A tryptophan, its broad ring projecting from a strand, is the most distinctive residue at this site on the autoproteolytic subunit of bacterial DNA polymerase V, an error-prone enzyme that copies past DNA damage. The binder is a 71-residue minibinder.

Target sequence: MNHRPALRPAGRLASISRPGPLPLMGSRVRAGFPSPADDHLDTPLDLHAHVVKRPASTYFVRAEGDSMRGDGIHDGDLLVVDRSLEALPERILIVALDGELTVKRLRWIGQIAYLVASNPRFPAIALNGRDCQVWGVVTHVIHALPGGARP

Starting binder: QESIDEIAARLRRMSPEEVDEFLDEFLRSDQGRKMKVADAERLFEVFQEKGLDEAWNRVATHQLAQNGVKQ

The two are predicted to dock like this:
Amino acid sequence: MNHRPALRPAGRLASISRPGPLPLMGSRVRAGFPSPADDHLDTPLDLHAHVVKRPASTYFVRAEGDSMRGDGIHDGDLLVVDRSLEALPERILIVALDGELTVKRLRWIGQIAYLVASNPRFPAIALNGRDCQVWGVVTHVIHALPGGARP
Amino acid sequence: QESIDEIAARLRRMSPEEVDEFLDEFLRSDQGRKMKVADAERLFEVFQEKGLDEAWNRVATHQLAQNGVKQ
Repeated sequence: MNHRPALRPAGRLASISRPGPLPLMGSRVRAGFPSPADDHLDTPLDLHAHVVKRPASTYFVRAEGDSMRGDGIHDGDLLVVDRSLEALPERILIVALDGELTVKRLRWIGQIAYLVASNPRFPAIALNGRDCQVWGVVTHVIHALPGGARP
Repeated sequence: QESIDEIAARLRRMSPEEVDEFLDEFLRSDQGRKMKVADAERLFEVFQEKGLDEAWNRVATHQLAQNGVKQ
């Protein structure tokens, strides 16, 4: 007995705490001058369901560096990536390029696709003839502000 | 050592449960830890053919943890 590991029940060993929906204010909070606010509550918000539309095709990745800071993506931010979405123009993609993984915006100039950063220090990369594969479309950025916990 | 093409061929013949068991062992192996991005993409072809979304996500997150997302 004591020389064998205990069997784990399938699915129940994932100590998943799934908090239910939380309150969502029905009115917007204005930045700047105070304005009358409607205090009505909207439908409660389940944040997981809000950002993860297709769990089977969704995964998360931490951003490194500041190449996408113009899109509000900062070093250490958590990105929500959905691999079921089409890589349409102007979408932000996780891309395998020449055996390396990167995050860039897709842009077409004429008939040539480019991977562009939103930081002028990073030049656009032409995809003309290069080995490239899209690993998914970035749909959300989660950026921790002062007062938030970060790993 | 089994090549990535041989692994892909075996995975095509496996049930979803067998794929999960294989990945539990493979991703911890020396080969899995050293797997190149191109090799992972060969496995993605199999997972897409078989509709194995969780397996795809497991391998993708493994590769992202190993390589990071570069500027």

All structures and mutation effects here are inferred from computational predictions, not measured. Every mutation is in the binder, and each mutant is built from and compared with the incumbent, the best design so far.

## Mutant 1

Do A38R and L64V together help or harm binding?

They are predicted to help, and this mutant becomes the incumbent. In binder helix 4, A38 has no steady contact, whereas arginine reaches target D98 and G99 and forms a salt bridge with D131. In helix 5, the shorter V64 keeps target V61 but gives up Y59 and L101. Neither mutation can be credited alone.

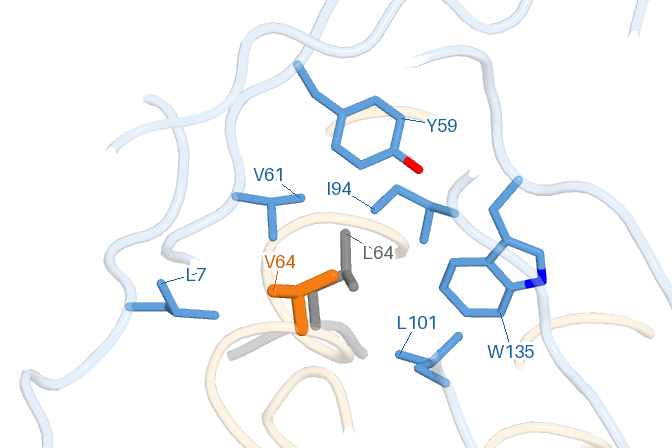
L64V near target Y59, V61 and L101, with the old side chain gray, the new one orange and target residues blue. In every panel, a dashed line is a polar contact in that particular model; the description keeps to bonds found in a majority of the models.

## Mutant 2

How does V64M fare against the incumbent?

It fares worse in the prediction, so valine stays. Methionine reaches beyond target V61 to Y59, I94 and W135, while binder V69 loses touch with target V61. The longer side chain may crowd its neighbors despite its added contacts.

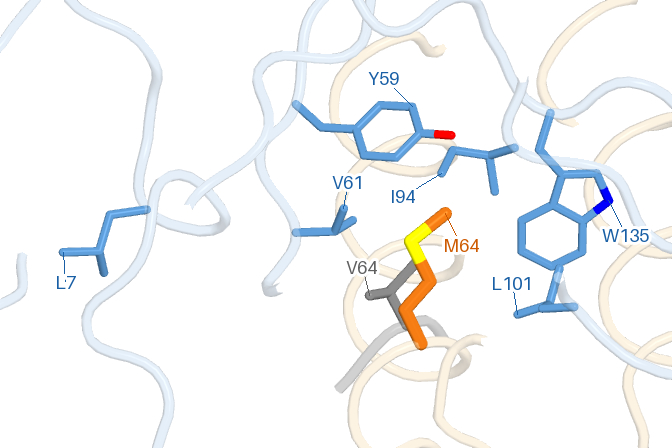
V64M among target Y59, V61, I94 and W135.

## Mutant 3

Is E41I likely to reinforce the interaction?

No, it is predicted to undermine it severely. E41, in binder helix 4, lies against target Q133 and W135 and hydrogen-bonds to the tryptophan. Isoleucine's side chain cannot make that bond, a plausible cause, but the mutant cannot be placed reliably, so its contacts are unknown.

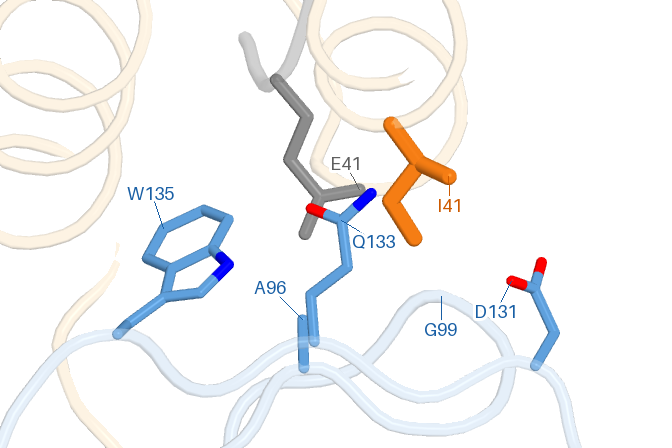
E41I beside target Q133 and W135.

## Mutant 4

Does A40V reduce binding?

Yes, it reduces predicted binding. In binder helix 4, alanine only grazes target W135, while valine rests against it. Binder V37 loses target L101, however, and binder V69 loses target V61, suggesting that extra bulk here disturbs packing elsewhere.

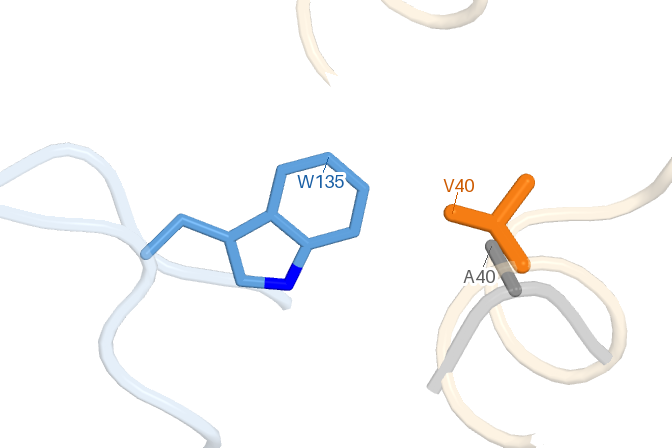
A40V next to target W135.

## Mutant 5

Will E41D let the binder engage the target more strongly?

No, the model has it engaging far less strongly. Aspartate keeps the charge and the hydrogen bond to target W135 and still touches Q133, but no longer packs against the ring. Glutamate's extra methylene probably lets it bond and pack at once.

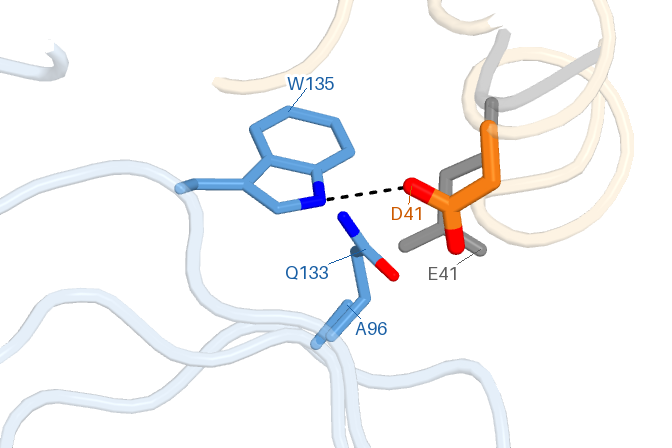
E41D with target A96, Q133 and W135.

## Mutant 6

Does R38K help or harm binding?

Neither, really, by prediction, so arginine stays. Lysine preserves the salt bridge to target D131 and drops the contacts with D98 and G99, which therefore seem to contribute little.

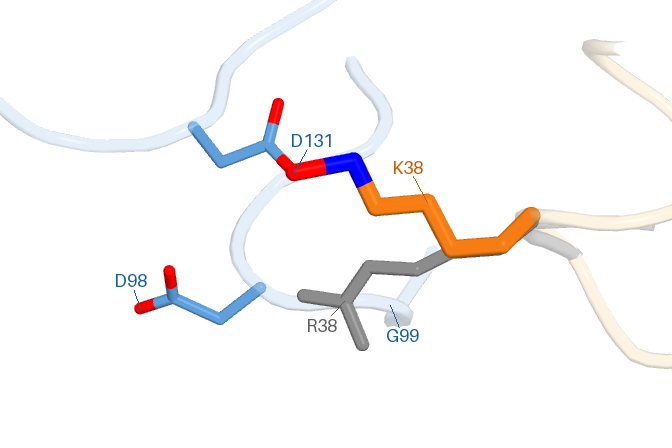
R38K near target D98, G99 and D131.

## Mutant 7

How does W56H compare with the incumbent?

It fares better in the model and is carried forward. In binder helix 5, tryptophan simply leans on target R83. Histidine keeps that contact and adds a hydrogen bond, as its ring nitrogen can accept one from arginine. The bond or the smaller ring may explain the gain.

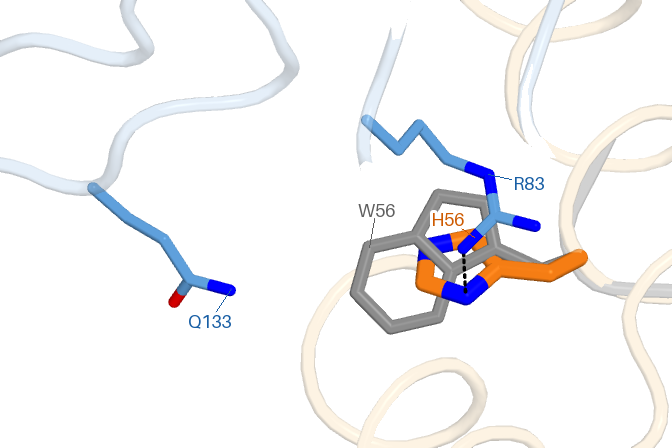
W56H beside target R83 and Q133.

## Mutant 8

Is the interaction likely to be reinforced by H56F?

No, it is expected to be greatly undermined. Phenylalanine still touches target R83 but has no ring nitrogen to accept a hydrogen bond. That bond appears valuable, at least in this incumbent.

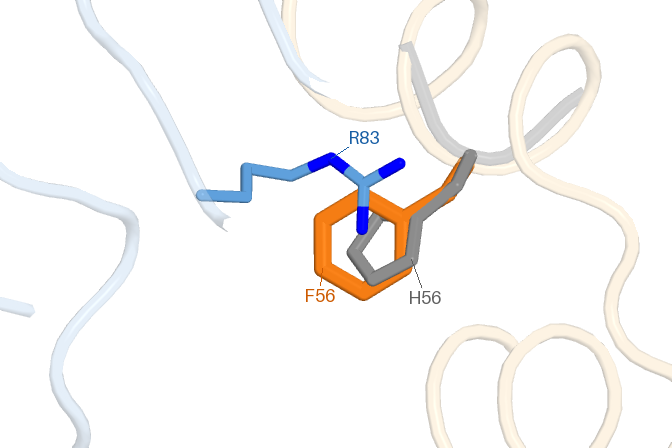
H56F next to target R83.

## Mutant 9

Does V69L reduce binding to the target?

No, it greatly increases predicted binding, giving a new incumbent. In the binder's terminal loop, leucine retains target L101, T102 and V103, trades V61 for I94, and hydrogen-bonds through its backbone to target E64. Binder K70 also gains contact with target E100. The longer side chain probably fills this hydrophobic patch better and helps seat the loop.

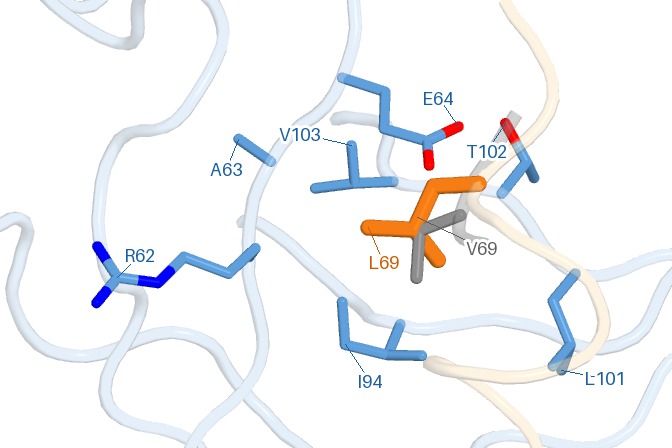
V69L among target E64, I94, L101, T102 and V103.

## Mutant 10

Will K70H with Q71W let the binder engage more strongly?

No, less strongly, according to the prediction. H70 keeps its backbone bonds to target L101 and T102 but loses lysine's salt bridge to E100. W71 still touches target S67 and F122, yet forfeits glutamine's hydrogen bonds to E64, D66, S67 and K104. Either loop mutation could be responsible.

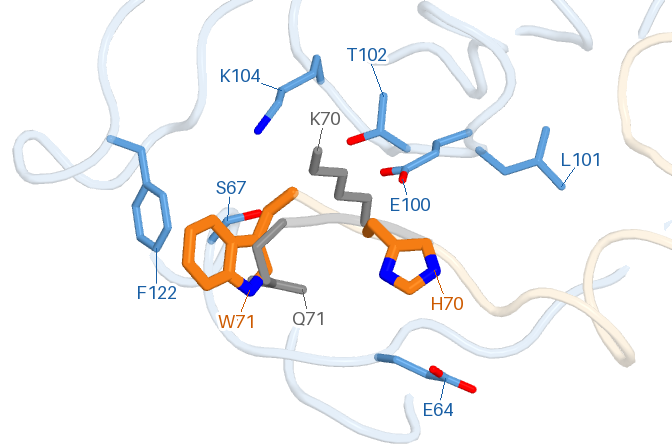
K70H and Q71W near target S67, E100, L101 and F122.

## Mutant 11

Does Q71V help or harm the binder?

It harms predicted binding. Valine sits against the target loop at E64, G65 and S67, but lacks the amide with which glutamine bonds to that loop's backbone. Nonpolar contact seems a poor substitute here.

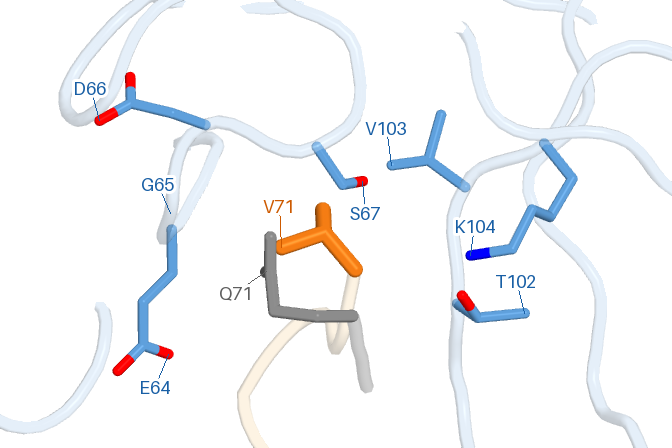
Q71V beside target E64, G65, D66 and S67.

## Mutant 12

How does R38K fare now that the incumbent carries H56 and L69?

It fares about equally in the model and is not adopted. Lysine again holds target D131 while releasing D98 and G99, so either positive side chain appears adequate.

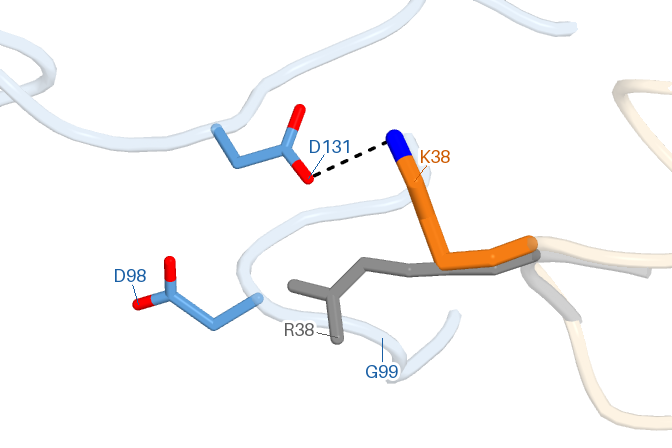
R38K with target D98, G99 and D131.

## Mutant 13

Is Q71A likely to reinforce the interaction?

No, it is predicted to undermine it. Alanine's backbone finds hydrogen bonds to target E64, D66 and S67, but glutamine's side-chain bonds are gone, along with its packing against target G65, S67 and F122. The backbone apparently cannot make up the difference.

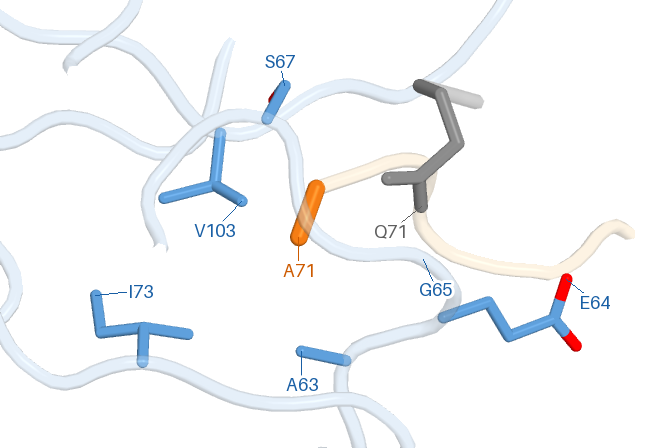
Q71A near target E64, G65 and S67, with the old binder overlaid on the new pose.

## Mutant 14

Does E41I reduce binding in the present incumbent?

Yes, modelled binding falls. This time isoleucine can be placed, touching target Q133 and W135 without the hydrogen bond. Taken with E41D, this suggests that the position needs both reach and a hydrogen-bond acceptor.

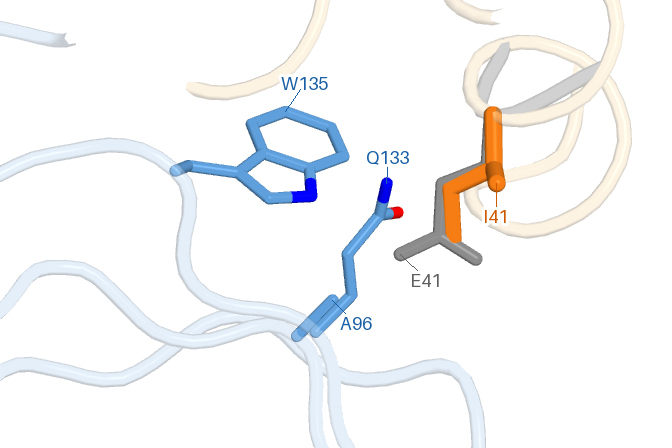
E41I beside target Q133 and W135, with the old binder overlaid on the new pose.

## Mutant 15

Will N57H and K70Y make the binder engage more strongly?

No, it is expected to engage far less strongly. In helix 5, H57 keeps asparagine's hydrogen bonds to target A56, T58 and R83 and packs more widely, but binder D53 loses its salt bridge to R83. Y70 touches target E100 without pairing charges. The lost salt bridges may explain the drop, though the two mutations cannot be separated.

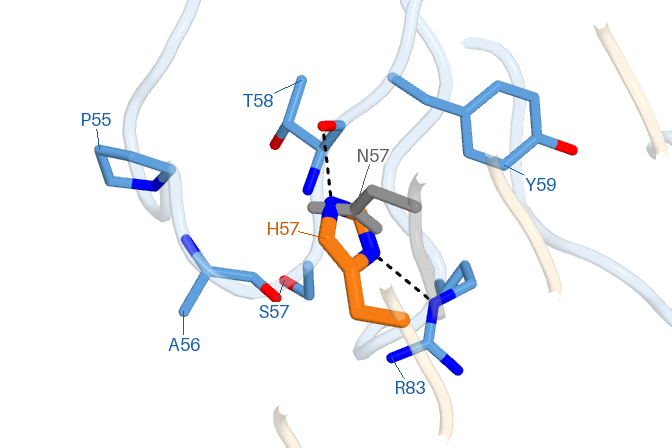
N57H among target A56, T58, Y59 and R83.

## Mutant 16

Does A60G help or harm binding?

It is predicted to harm it. Alanine's methyl group, in binder helix 5, nestles against target Y59 and W135, which glycine hardly reaches. Glycine may also loosen the helix.

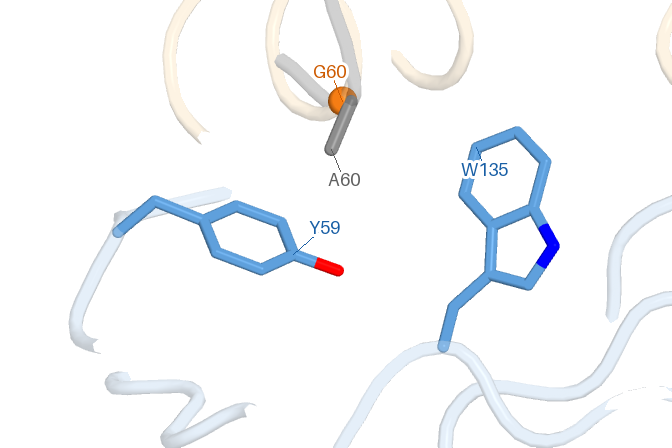
A60G near target Y59 and W135.

## Mutant 17

How does K70R with Q71M fare against the incumbent?

It fares far worse in the prediction. R70 forms a salt bridge with target E64 instead of E100 and loses the backbone bonds to L101 and T102. M71 merely brushes target T102, K104 and F122, with none of glutamine's hydrogen bonds. Together they seem to unseat the binder's tail.

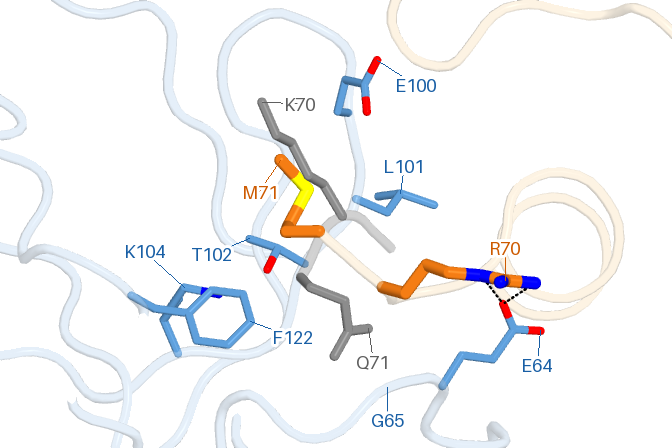
K70R and Q71M near target E64, E100, T102, K104 and F122.

## Mutant 18

Is H56F likely to reinforce the interaction with binder L69 in place?

No, the prediction leaves it about as it is, and histidine stays. Phenylalanine again touches target R83 without the hydrogen bond, yet the earlier large penalty is absent. The local contacts do not explain the difference; perhaps a better-seated tail makes this bond dispensable.

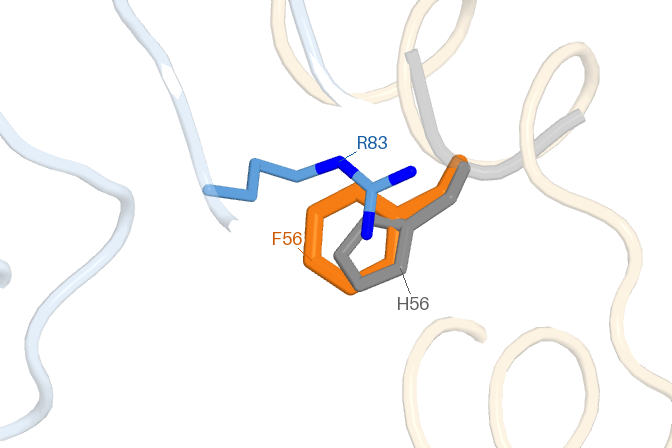
H56F beside target R83.

## Mutant 19

Does L69H reduce binding?

Yes, it sharply reduces predicted binding. Histidine keeps target L101, T102 and V103 and bonds to the backbone of E64, but loses I94. Binder K70 also loses its salt bridge to target E100. A polar ring probably suits this hydrophobic patch poorly.

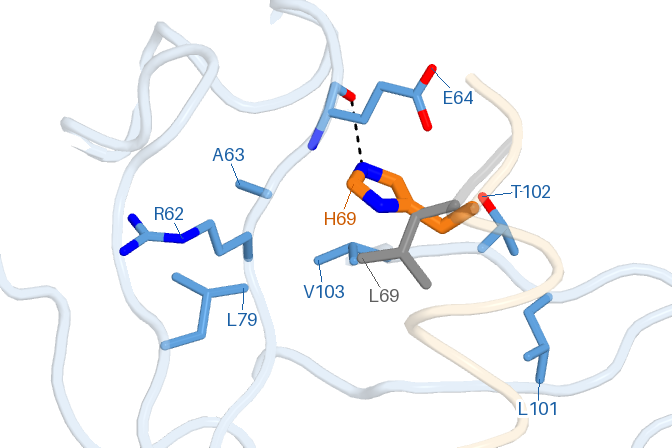
L69H among target A63, E64, L101, T102 and V103.

## What the predictions favor

The best design overall is mutant 9, which carries A38R, W56H, L64V and V69L. Its interface is confidently modelled, and it is predicted to bind far better than the starting design.

Final binder: QESIDEIAARLRRMSPEEVDEFLDEFLRSDQGRKMKVRDAERLFEVFQEKGLDEAHNRVATHQVAQNGLKQ

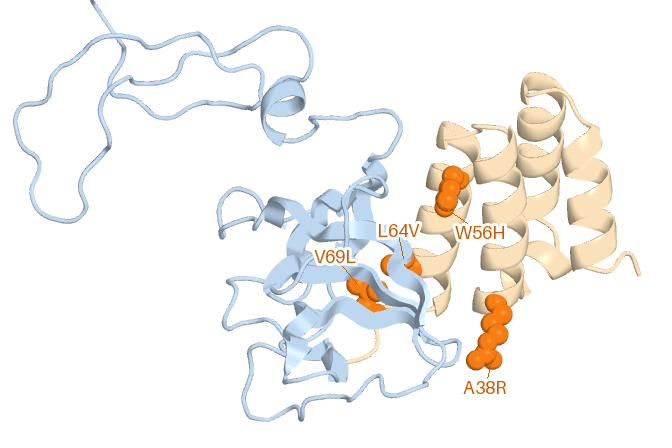
The final complex, with the target pale blue, the binder pale orange and side chains that differ from the start as orange spheres.

Around target W135, the predictions favor glutamate at binder position 41, which both packs and hydrogen-bonds, and alanines at 40 and 60. Binder V37, F44 and Q63 also touch this ring but are untested. Valine is preferred to methionine at binder position 64, and either arginine or lysine at 38 pairs with target D131. Facing target R83, histidine is the safest choice tried at binder position 56, though its advantage over phenylalanine depends on the rest of the design.

In the binder's tail, they favor leucine at 69 against target I94, L101 and V103, and glutamine at 71 to bond with the target loop from E64 to S67. Lysine at 70, paired with target E100, looks worth keeping, although it is only ever replaced alongside another mutation.

The predictions argue against a shorter or nonpolar side chain at binder position 41, added bulk at 40 or 64, glycine at 60, a polar ring at 69 and loss of the amide at 71.